Nanobody variants against a four-helix bundle copper-binding protein

Target, the four-helix bundle copper-binding protein from Xanthomonadales (possibly one domain of it): MLRFLNPSPDTASARAVEACLRCYSTCMSAGLLPYRGVSEAWLDDEVRQLLIVTAELCKVTAKYLRTGNSQAGALCAVCADLCSECADACDARGGLTECARDCRLCTSRSRDVARM

Starting nanobody, numbered sequentially along the chain: EVQLVESGGGVVQPGRSLRLSCAASGFTDDNNLFHWVRQAPGKGLEWIGNIMADGSAVYNPSLKSLVTISRDDSTNTLYLQMNSLRAEDTAIYYCARDGESLHIGFLLGHPFAYWGKGTLVTVSS

The predicted pose of the binder on its target:
Amino acid sequence: MLRFLNPSPDTASARAVEACLRCYSTCMSAGLLPYRGVSEAWLDDEVRQLLIVTAELCKVTAKYLRTGNSQAGALCAVCADLCSECADACDARGGLTECARDCRLCTSRSRDVARM
Amino acid sequence: EVQLVESGGGVVQPGRSLRLSCAASGFTDDNNLFHWVRQAPGKGLEWIGNIMADGSAVYNPSLKSLVTISRDDSTNTLYLQMNSLRAEDTAIYYCARDGESLHIGFLLGHPFAYWGKGTLVTVSS
Repeated sequence: MLRFLNPSPDTASARAVEACLRCYSTCMSAGLLPYRGVSEAWLDDEVRQLLIVTAELCKVTAKYLRTGNSQAGALCAVCADLCSECADACDARGGLTECARDCRLCTSRSRDVARM
Repeated sequence: EVQLVESGGGVVQPGRSLRLSCAASGFTDDNNLFHWVRQAPGKGLEWIGNIMADGSAVYNPSLKSLVTISRDDSTNTLYLQMNSLRAEDTAIYYCARDGESLHIGFLLGHPFAYWGKGTLVTVSS
């Protein structure tokens, strides 16, 4: 079975895929947690919405990279900017250390692809 | 055709463990995540965790010490292991999966395209 691209020669693309899928998982996990066995104020609506939108963009970005879509670089640029904003929001809120870390890694890896 | 079928629910005593199964069929894309979600009576949905095709999982931090998600690719089955069950763990448990692309449900705050029918777990003395 052939995948889409051979990611072996493009280390930046492979690193971006991995970072995007991890960021997707972490942000979806955080954005879907209105009931952490606690009050309804676990996360405010703005941060939760940002986490969910960021996660979906990361998933789409990873798909574009894996399928060799010609718009992958442009999407990586947008993804990097959104992940940076999400990471800042996570830090400002507090209690979202894993999200902030994964979003910043995703920002870095996506920018590496976008600059190519 | 895509299907998700949960099983393994039932009545259990507090403090016991239970493993739920989700038989997945019709999925050919290995980029998407499978999720476990529950809904207690009169409550909203609570996300438990997810798992990728490579077996890596991410958990709801409030449940991380109580649950383990795993998968068996040979049978295309997902598992939710729950330990030290309490009355508040009584819920309908669903497995769910992302779609391959954005879908209208995501825009309305429903990130999962595919859902199972659910399996009821009742934790009662």

All structures were predicted, and each effect came from comparing computed interfaces rather than from measurement.

1. The first mutant carried p.Leu33Phe in CDR1, where the leucine had rested against target Tyr24 and Ser25. Note on this swap: it weakened predicted affinity. No reliable pose emerged, possibly because the rigid ring was too bulky for that spot on the helix.

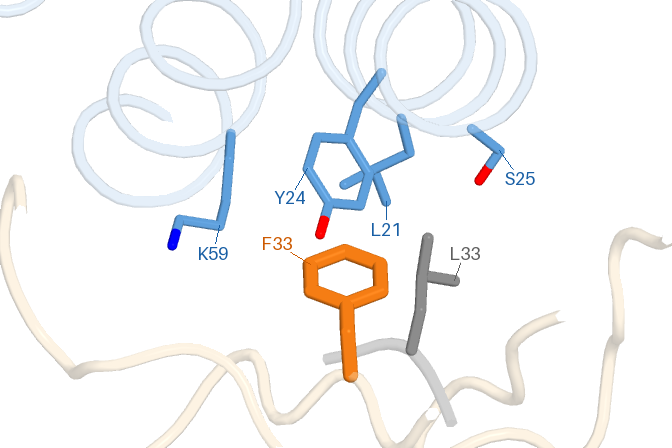
p.Leu33Phe near target Tyr24 and Ser25, with the old side chain gray, the new one orange and target residues blue. Dashes in these pictures mark polar contacts in a single prediction; the description keeps to bonds found in a majority of the models.

2. The starting design next received p.Asp30Trp in CDR1 with p.Gly99Tyr and p.Pro111Phe in CDR3. Asp30 had grazed target Arg66, the Gly99 backbone had hydrogen-bonded to target Lys59, and Pro111 had touched target Leu32. Our model suggested that the swaps hindered recognition. The binder's placement was uncertain; three added aromatic rings may have crowded the interface.

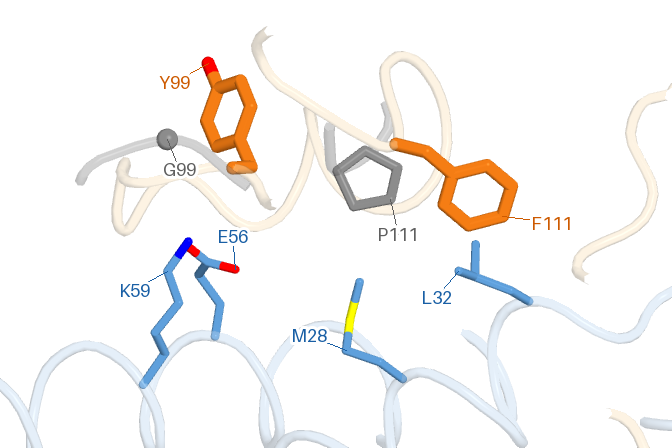
p.Pro111Phe and p.Gly99Tyr overlaid on the earlier pose, with target Leu32 and Lys59.

3. This mutant combined p.Asn31Glu, p.Asp98Gln and p.Gly99Gln. In CDR1, Asn31 had touched target Arg66; in CDR3, Asp98 had hydrogen-bonded to target Tyr24 and, like Gly99, contacted target Lys59. The mutant probably bound less strongly, by prediction. It gave no dependable pose, perhaps because the longer side chains disturbed the hydrogen bonds anchoring CDR3.

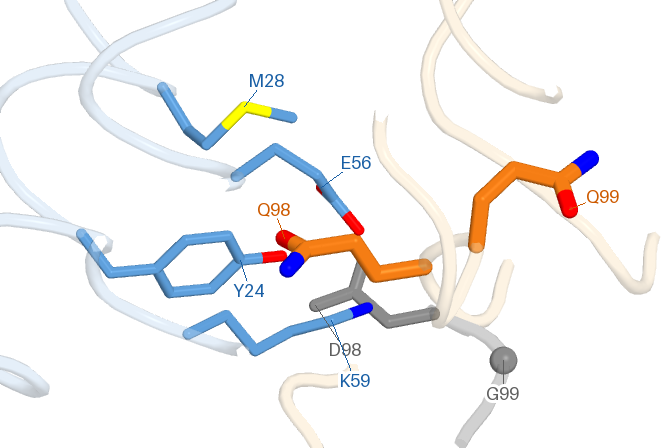
p.Asp98Gln and p.Gly99Gln overlaid on the earlier pose, with target Tyr24 and Lys59.

4. The swaps were p.Met52Trp, p.Gly99Asp and p.Glu100Gln. Met52 in CDR2 had lain against target Leu21, Gly99 had bonded to target Lys59, and Glu100 had formed a salt bridge with target Lys63. With these introduced, predicted affinity fell. The pose was unresolved, though neutralizing Glu100 plausibly cost a useful charge pair.

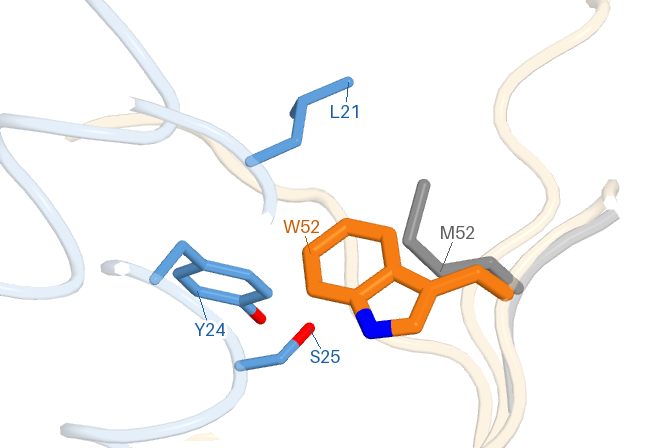
p.Met52Trp overlaid on the earlier pose, with target Leu21, Tyr24 and Ser25.

5. The single swap p.Phe112Tyr altered a CDR3 ring that had leaned on target Leu32. Its modelled effect on binding: probable impairment. No trustworthy pose resulted. Tyrosine adds only a hydroxyl, which may have been costly to bury in hydrophobic surroundings.

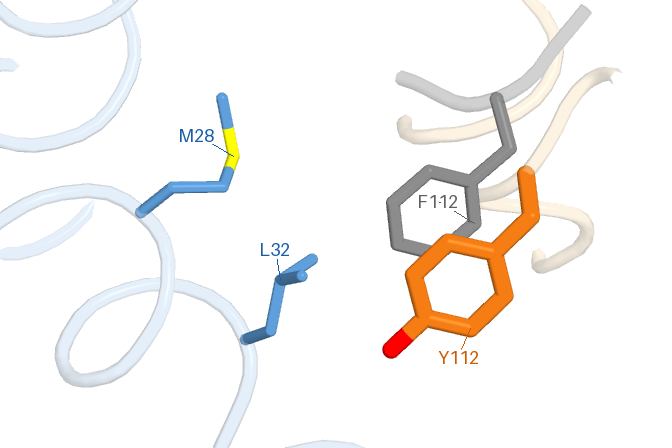
p.Phe112Tyr beside target Met28 and Leu32.

6. This mutant joined p.Asp30Ile, p.Val58Leu and p.Gly99Asn. Asp30 had brushed target Arg66, Val58 in CDR2 had skimmed target Ser25 and Ser29, and Gly99 had bonded to target Lys59. For this mutant, the predicted strength of binding shrank, and no clear pose remained. Every Gly99 replacement had fared worse, suggesting a need for glycine's small size or backbone freedom, although none was tested alone.

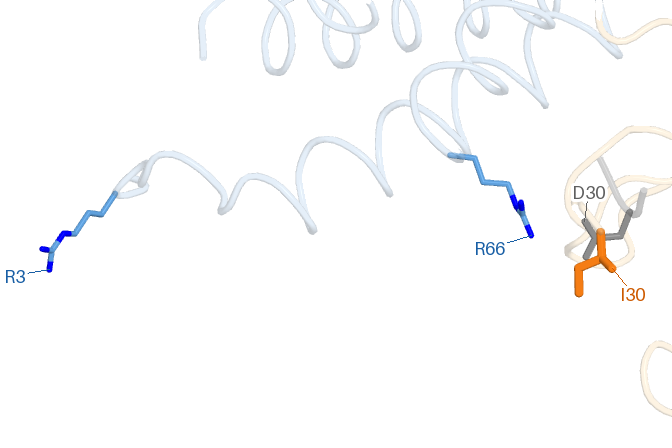
p.Asp30Ile with target Arg3 and Arg66.

7. The swaps were p.His35Leu in CDR1 with p.Leu102His and p.Phe106Ser in CDR3. His35 had just reached target Tyr24, while Leu102 and Phe106 had sat against target Glu56 and Ile52, respectively. Note on this trio: it weakened predicted affinity. The binder could not be placed reliably; making two hydrophobic CDR3 residues polar may have contributed.

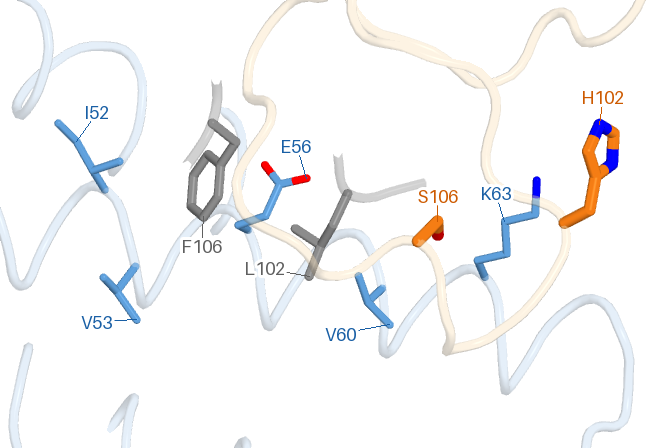
p.Phe106Ser and p.Leu102His overlaid on the earlier pose, with target Ile52 and Glu56.

8. On its own, p.Phe106Glu put a charge where the ring had met target Ile52. Our model suggested that it had little effect on recognition, and the start remained the best design so far. Glu106 found no lasting partner, which implied that the phenylalanine had contributed little.

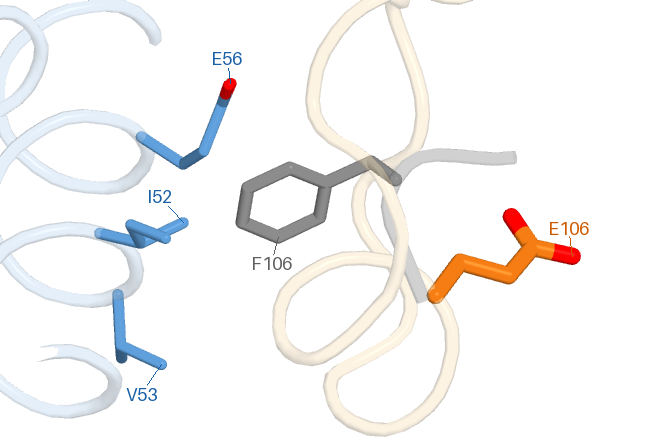
p.Phe106Glu with target Ile52, Val53 and Glu56.

9. This mutant combined p.Asn32Tyr in CDR1 with p.Ser101Thr and p.Phe106Met in CDR3. Asn32 had grazed target Lys59, Ser101 had lacked a consistent contact, and Phe106 had touched target Ile52. By prediction, the mutant probably bound more strongly, and it became the best design so far. Tyr32 lay against target Lys59, Thr101 brushed target Glu56, Lys59 and Val60, and Met106 reached target Ile52 and Glu56. Binder His110 also met target Tyr35. A ring along the lysine's hydrocarbon stem and a flexible methionine may both have improved the fit.

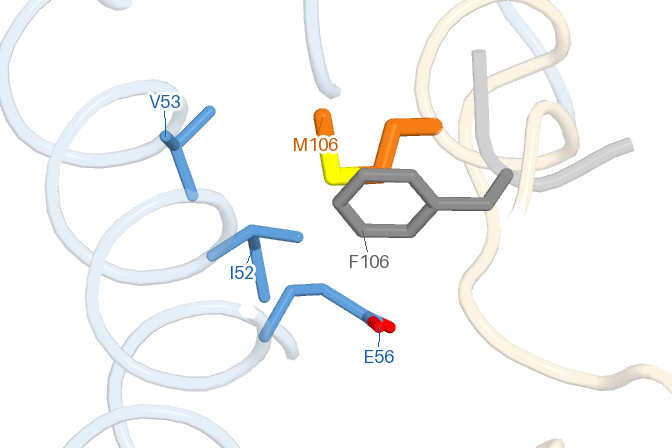
p.Phe106Met with target Ile52, Val53 and Glu56.

10. On that background, p.Thr101Gly removed the side chain that had brushed target Glu56, Lys59 and Val60. With it introduced, predicted affinity rose sharply, and the swap was kept. The Gly101 backbone hydrogen-bonded to target Lys59. Binder Glu46, Met106 and Leu107 gained contacts with target Arg36, Met28 and Ile52, respectively, while His110 left target Tyr35 and Pro111 left target Met28 and Leu32. Glycine probably let CDR3 settle more snugly against the helices.

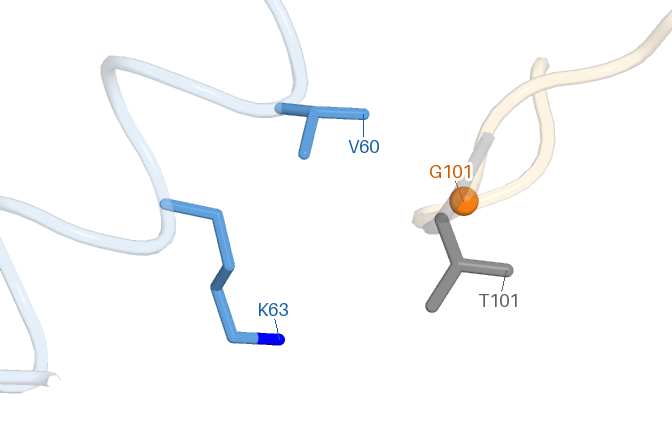
p.Thr101Gly with target Val60 and Lys63.

11. The swaps were p.Leu33Val, p.Asp98Tyr and p.Leu102Ile. Leu33 had covered target Tyr24, Ser25 and Met28, and both its backbone and Asp98 had hydrogen-bonded to that tyrosine. Leu102 had touched target Glu56 and Val60. Their modelled effect on binding: probable severe impairment. No credible pose emerged. Disturbing two partners of target Tyr24 at once was a plausible cause.

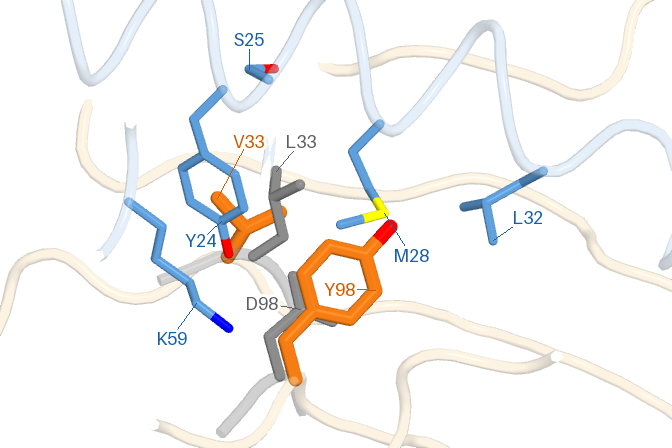
p.Asp98Tyr and p.Leu33Val overlaid on the earlier pose, with target Tyr24, Ser25 and Met28.

12. This mutant carried p.Asn31Asp, p.Ser56Gly and p.Met106Phe. Asn31 had touched target Leu21 and Arg66, and Ser56 in CDR2 had no regular partner. Met106 had contacted target Met28 and Ile52, with a backbone hydrogen bond to target Tyr35. For this mutant, the computed strength of binding shrank greatly. Phe106 met target Met28, Leu32 and Ile52 but lacked the backbone bond. Asp31 formed a salt bridge with target Arg66, which lost its bonds to binder Asp29 and Tyr32, so the new charge may have displaced better partners.

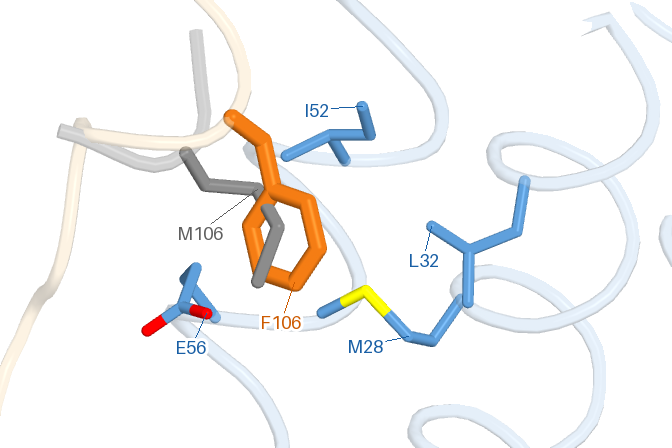
p.Met106Phe with target Met28, Leu32 and Ile52.

13. Three CDR3 swaps came together: p.Asp98Trp, p.Glu100Tyr and p.Gly101Asp. The old residues had made polar bonds to target Tyr24, Lys63 and Lys59, respectively. Note on this set: it greatly weakened predicted affinity. The pose was indeterminate, but exchanging two acids for bulky rings and giving position 101 a side chain again could have upset all three bonds.

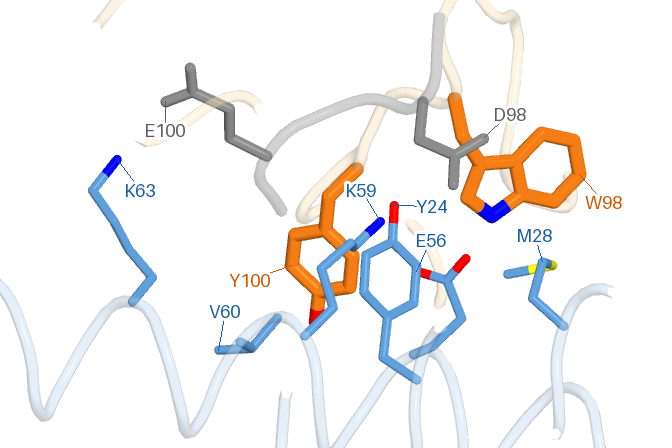
p.Glu100Tyr and p.Asp98Trp overlaid on the earlier pose, with target Tyr24, Lys59 and Lys63.

14. The swaps were p.Asp30Glu, p.His103Leu and p.Met106Leu. Asp30 had no stable contact, the His103 backbone in CDR3 had hydrogen-bonded to target Glu56, and Met106 had engaged target Met28, Tyr35 and Ile52. Our model suggested that they severely hindered recognition. Glu30 and Leu103 found no regular partners, and Leu106 kept only target Ile52. Despite gains elsewhere, CDR1 lost contacts, including the Asp29 salt bridge to target Arg66, so both loops may have loosened.

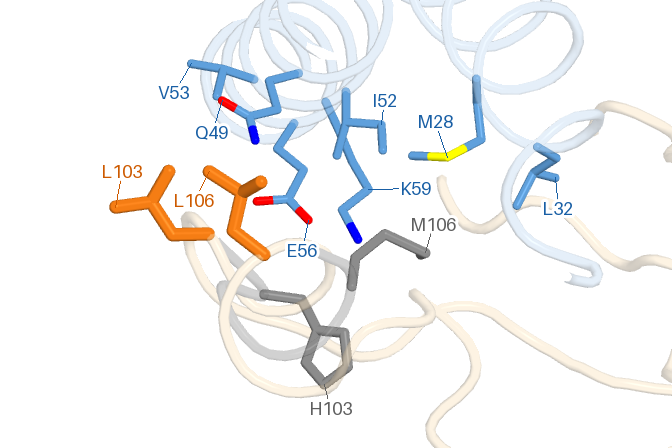
p.Met106Leu and p.His103Leu with target Met28, Ile52 and Glu56.

15. This mutant combined p.Asn31Ser, p.Leu33Phe and p.Asn50Leu. Asn31 had touched target Leu21 and Arg66, Leu33 had covered target Tyr24, Ser25 and Met28, and Asn50 in CDR2 had hydrogen-bonded to target Ser29. The mutant probably bound less strongly, as modelled. In a different pose, Ser31 grazed target Lys63, Phe33 met target Leu21, Lys59 and Lys63, and Leu50 lay on target Tyr24. This again suggested that phenylalanine fitted the Leu33 site poorly.

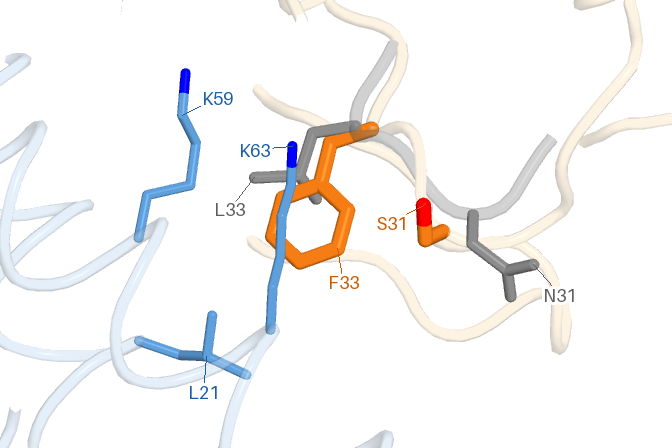
p.Leu33Phe and p.Asn31Ser with target Leu21, Lys59 and Lys63, the old binder overlaid on the new pose.

16. The swaps were p.Asn31Asp, p.Tyr32Asn and p.His103Ile. Asn31 had contacted target Leu21 and Arg66, Tyr32 had lain on target Lys59 while hydrogen-bonding to that arginine, and His103 had bonded to target Glu56. Their predicted effect on binding: probable large impairment. The pose shifted, Asp31 only skimmed the arginine, and Asn32 and Ile103 held no lasting contacts. Binder Asp29 and Leu33 lost their bonds to target Arg66 and Tyr24, respectively, which new CDR2 contacts apparently could not offset.

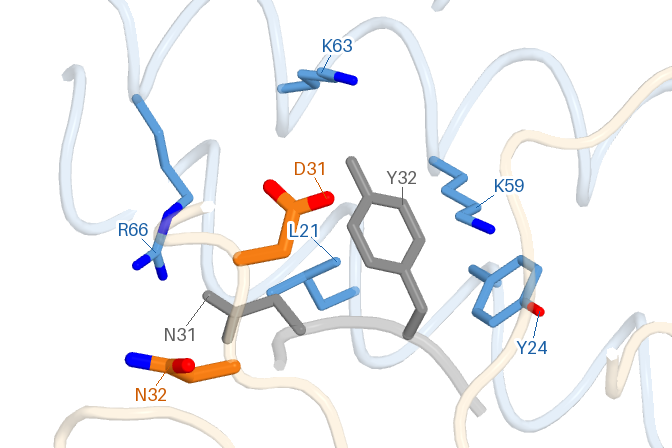
p.Asn31Asp and p.Tyr32Asn with target Leu21, Lys59 and Arg66.

17. Here p.Asn31Asp and p.Tyr32Asn came with p.His103Leu, replacing the same partners of target Leu21, Glu56, Lys59 and Arg66. For this mutant, the expected strength of binding shrank markedly. Asp31 formed a salt bridge with target Arg66, Asn32 hydrogen-bonded to target Lys59, and Leu103 kept the backbone bond while touching target Ile52. These contacts did not readily explain the drop; losing the Tyr32 ring and the Asp29 bridge to target Arg66 may have mattered more.

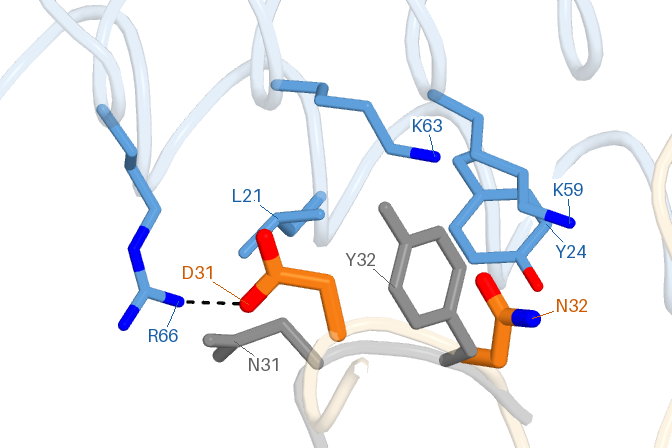
p.Asn31Asp and p.Tyr32Asn near target Lys59, Lys63 and Arg66.

18. This mutant carried p.Val58Asn in CDR2 with p.Leu108Tyr and p.Pro111Leu in CDR3. Val58 had rested on target Ser29, Leu108 had no consistent partner, and Pro111 had touched target Tyr35. Note on these swaps: they improved predicted affinity and were kept. Asn58 hydrogen-bonded to target Ser25 and Ser29, Tyr108 remained unengaged, and Leu111 retained target Tyr35. Binder Met52 gained target Leu21, while Tyr32 and Trp47 lost hydrogen bonds to target Arg66 and Tyr35, respectively. Matching an amide to two serine hydroxyls may have helped, though no swap was isolated.

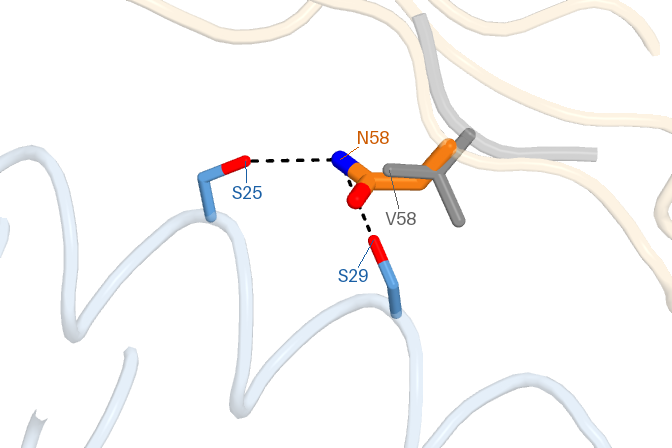
p.Val58Asn with target Ser25 and Ser29.

Mutant 18 was the best overall, with predicted binding far better than that of the start. It carried p.Asn32Tyr, p.Val58Asn, p.Ser101Gly, p.Phe106Met, p.Leu108Tyr and p.Pro111Leu.

Final sequence: EVQLVESGGGVVQPGRSLRLSCAASGFTDDNYLFHWVRQAPGKGLEWIGNIMADGSANYNPSLKSLVTISRDDSTNTLYLQMNSLRAEDTAIYYCARDGEGLHIGMLYGHLFAYWGKGTLVTVSS

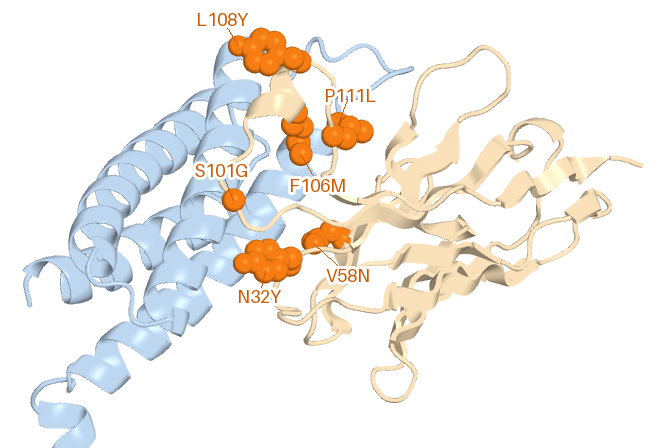
The final complex, with the target pale blue, the binder pale orange and side chains that differ from the start as orange spheres.

The predictions favored a binder that met target Lys63 and Arg66 with acids at positions 29 and 100, and target Lys59 with a tyrosine at 32 and glycine backbones at 99 and 101. Glycine at 101 was the only gain traced to a single swap. Target Tyr24 was best served by binder Leu33 and Asp98, and target Ser25 and Ser29 by asparagines at 50 and 58. The hydrophobic patch of target Met28, Leu32 and Ile52 was covered by binder Trp47, Met106, Leu107 and Phe112.

The predictions disfavored phenylalanine at binder position 33 and tyrosine at 112, each tested alone. On the weaker evidence of combined swaps, they also disfavored replacing Asp98, Gly99, Glu100 or His103, or giving up Tyr32 or Met106. The same caution applied to an extra acid at 31, since every mutant with Asp31 lost the salt bridge between binder Asp29 and target Arg66.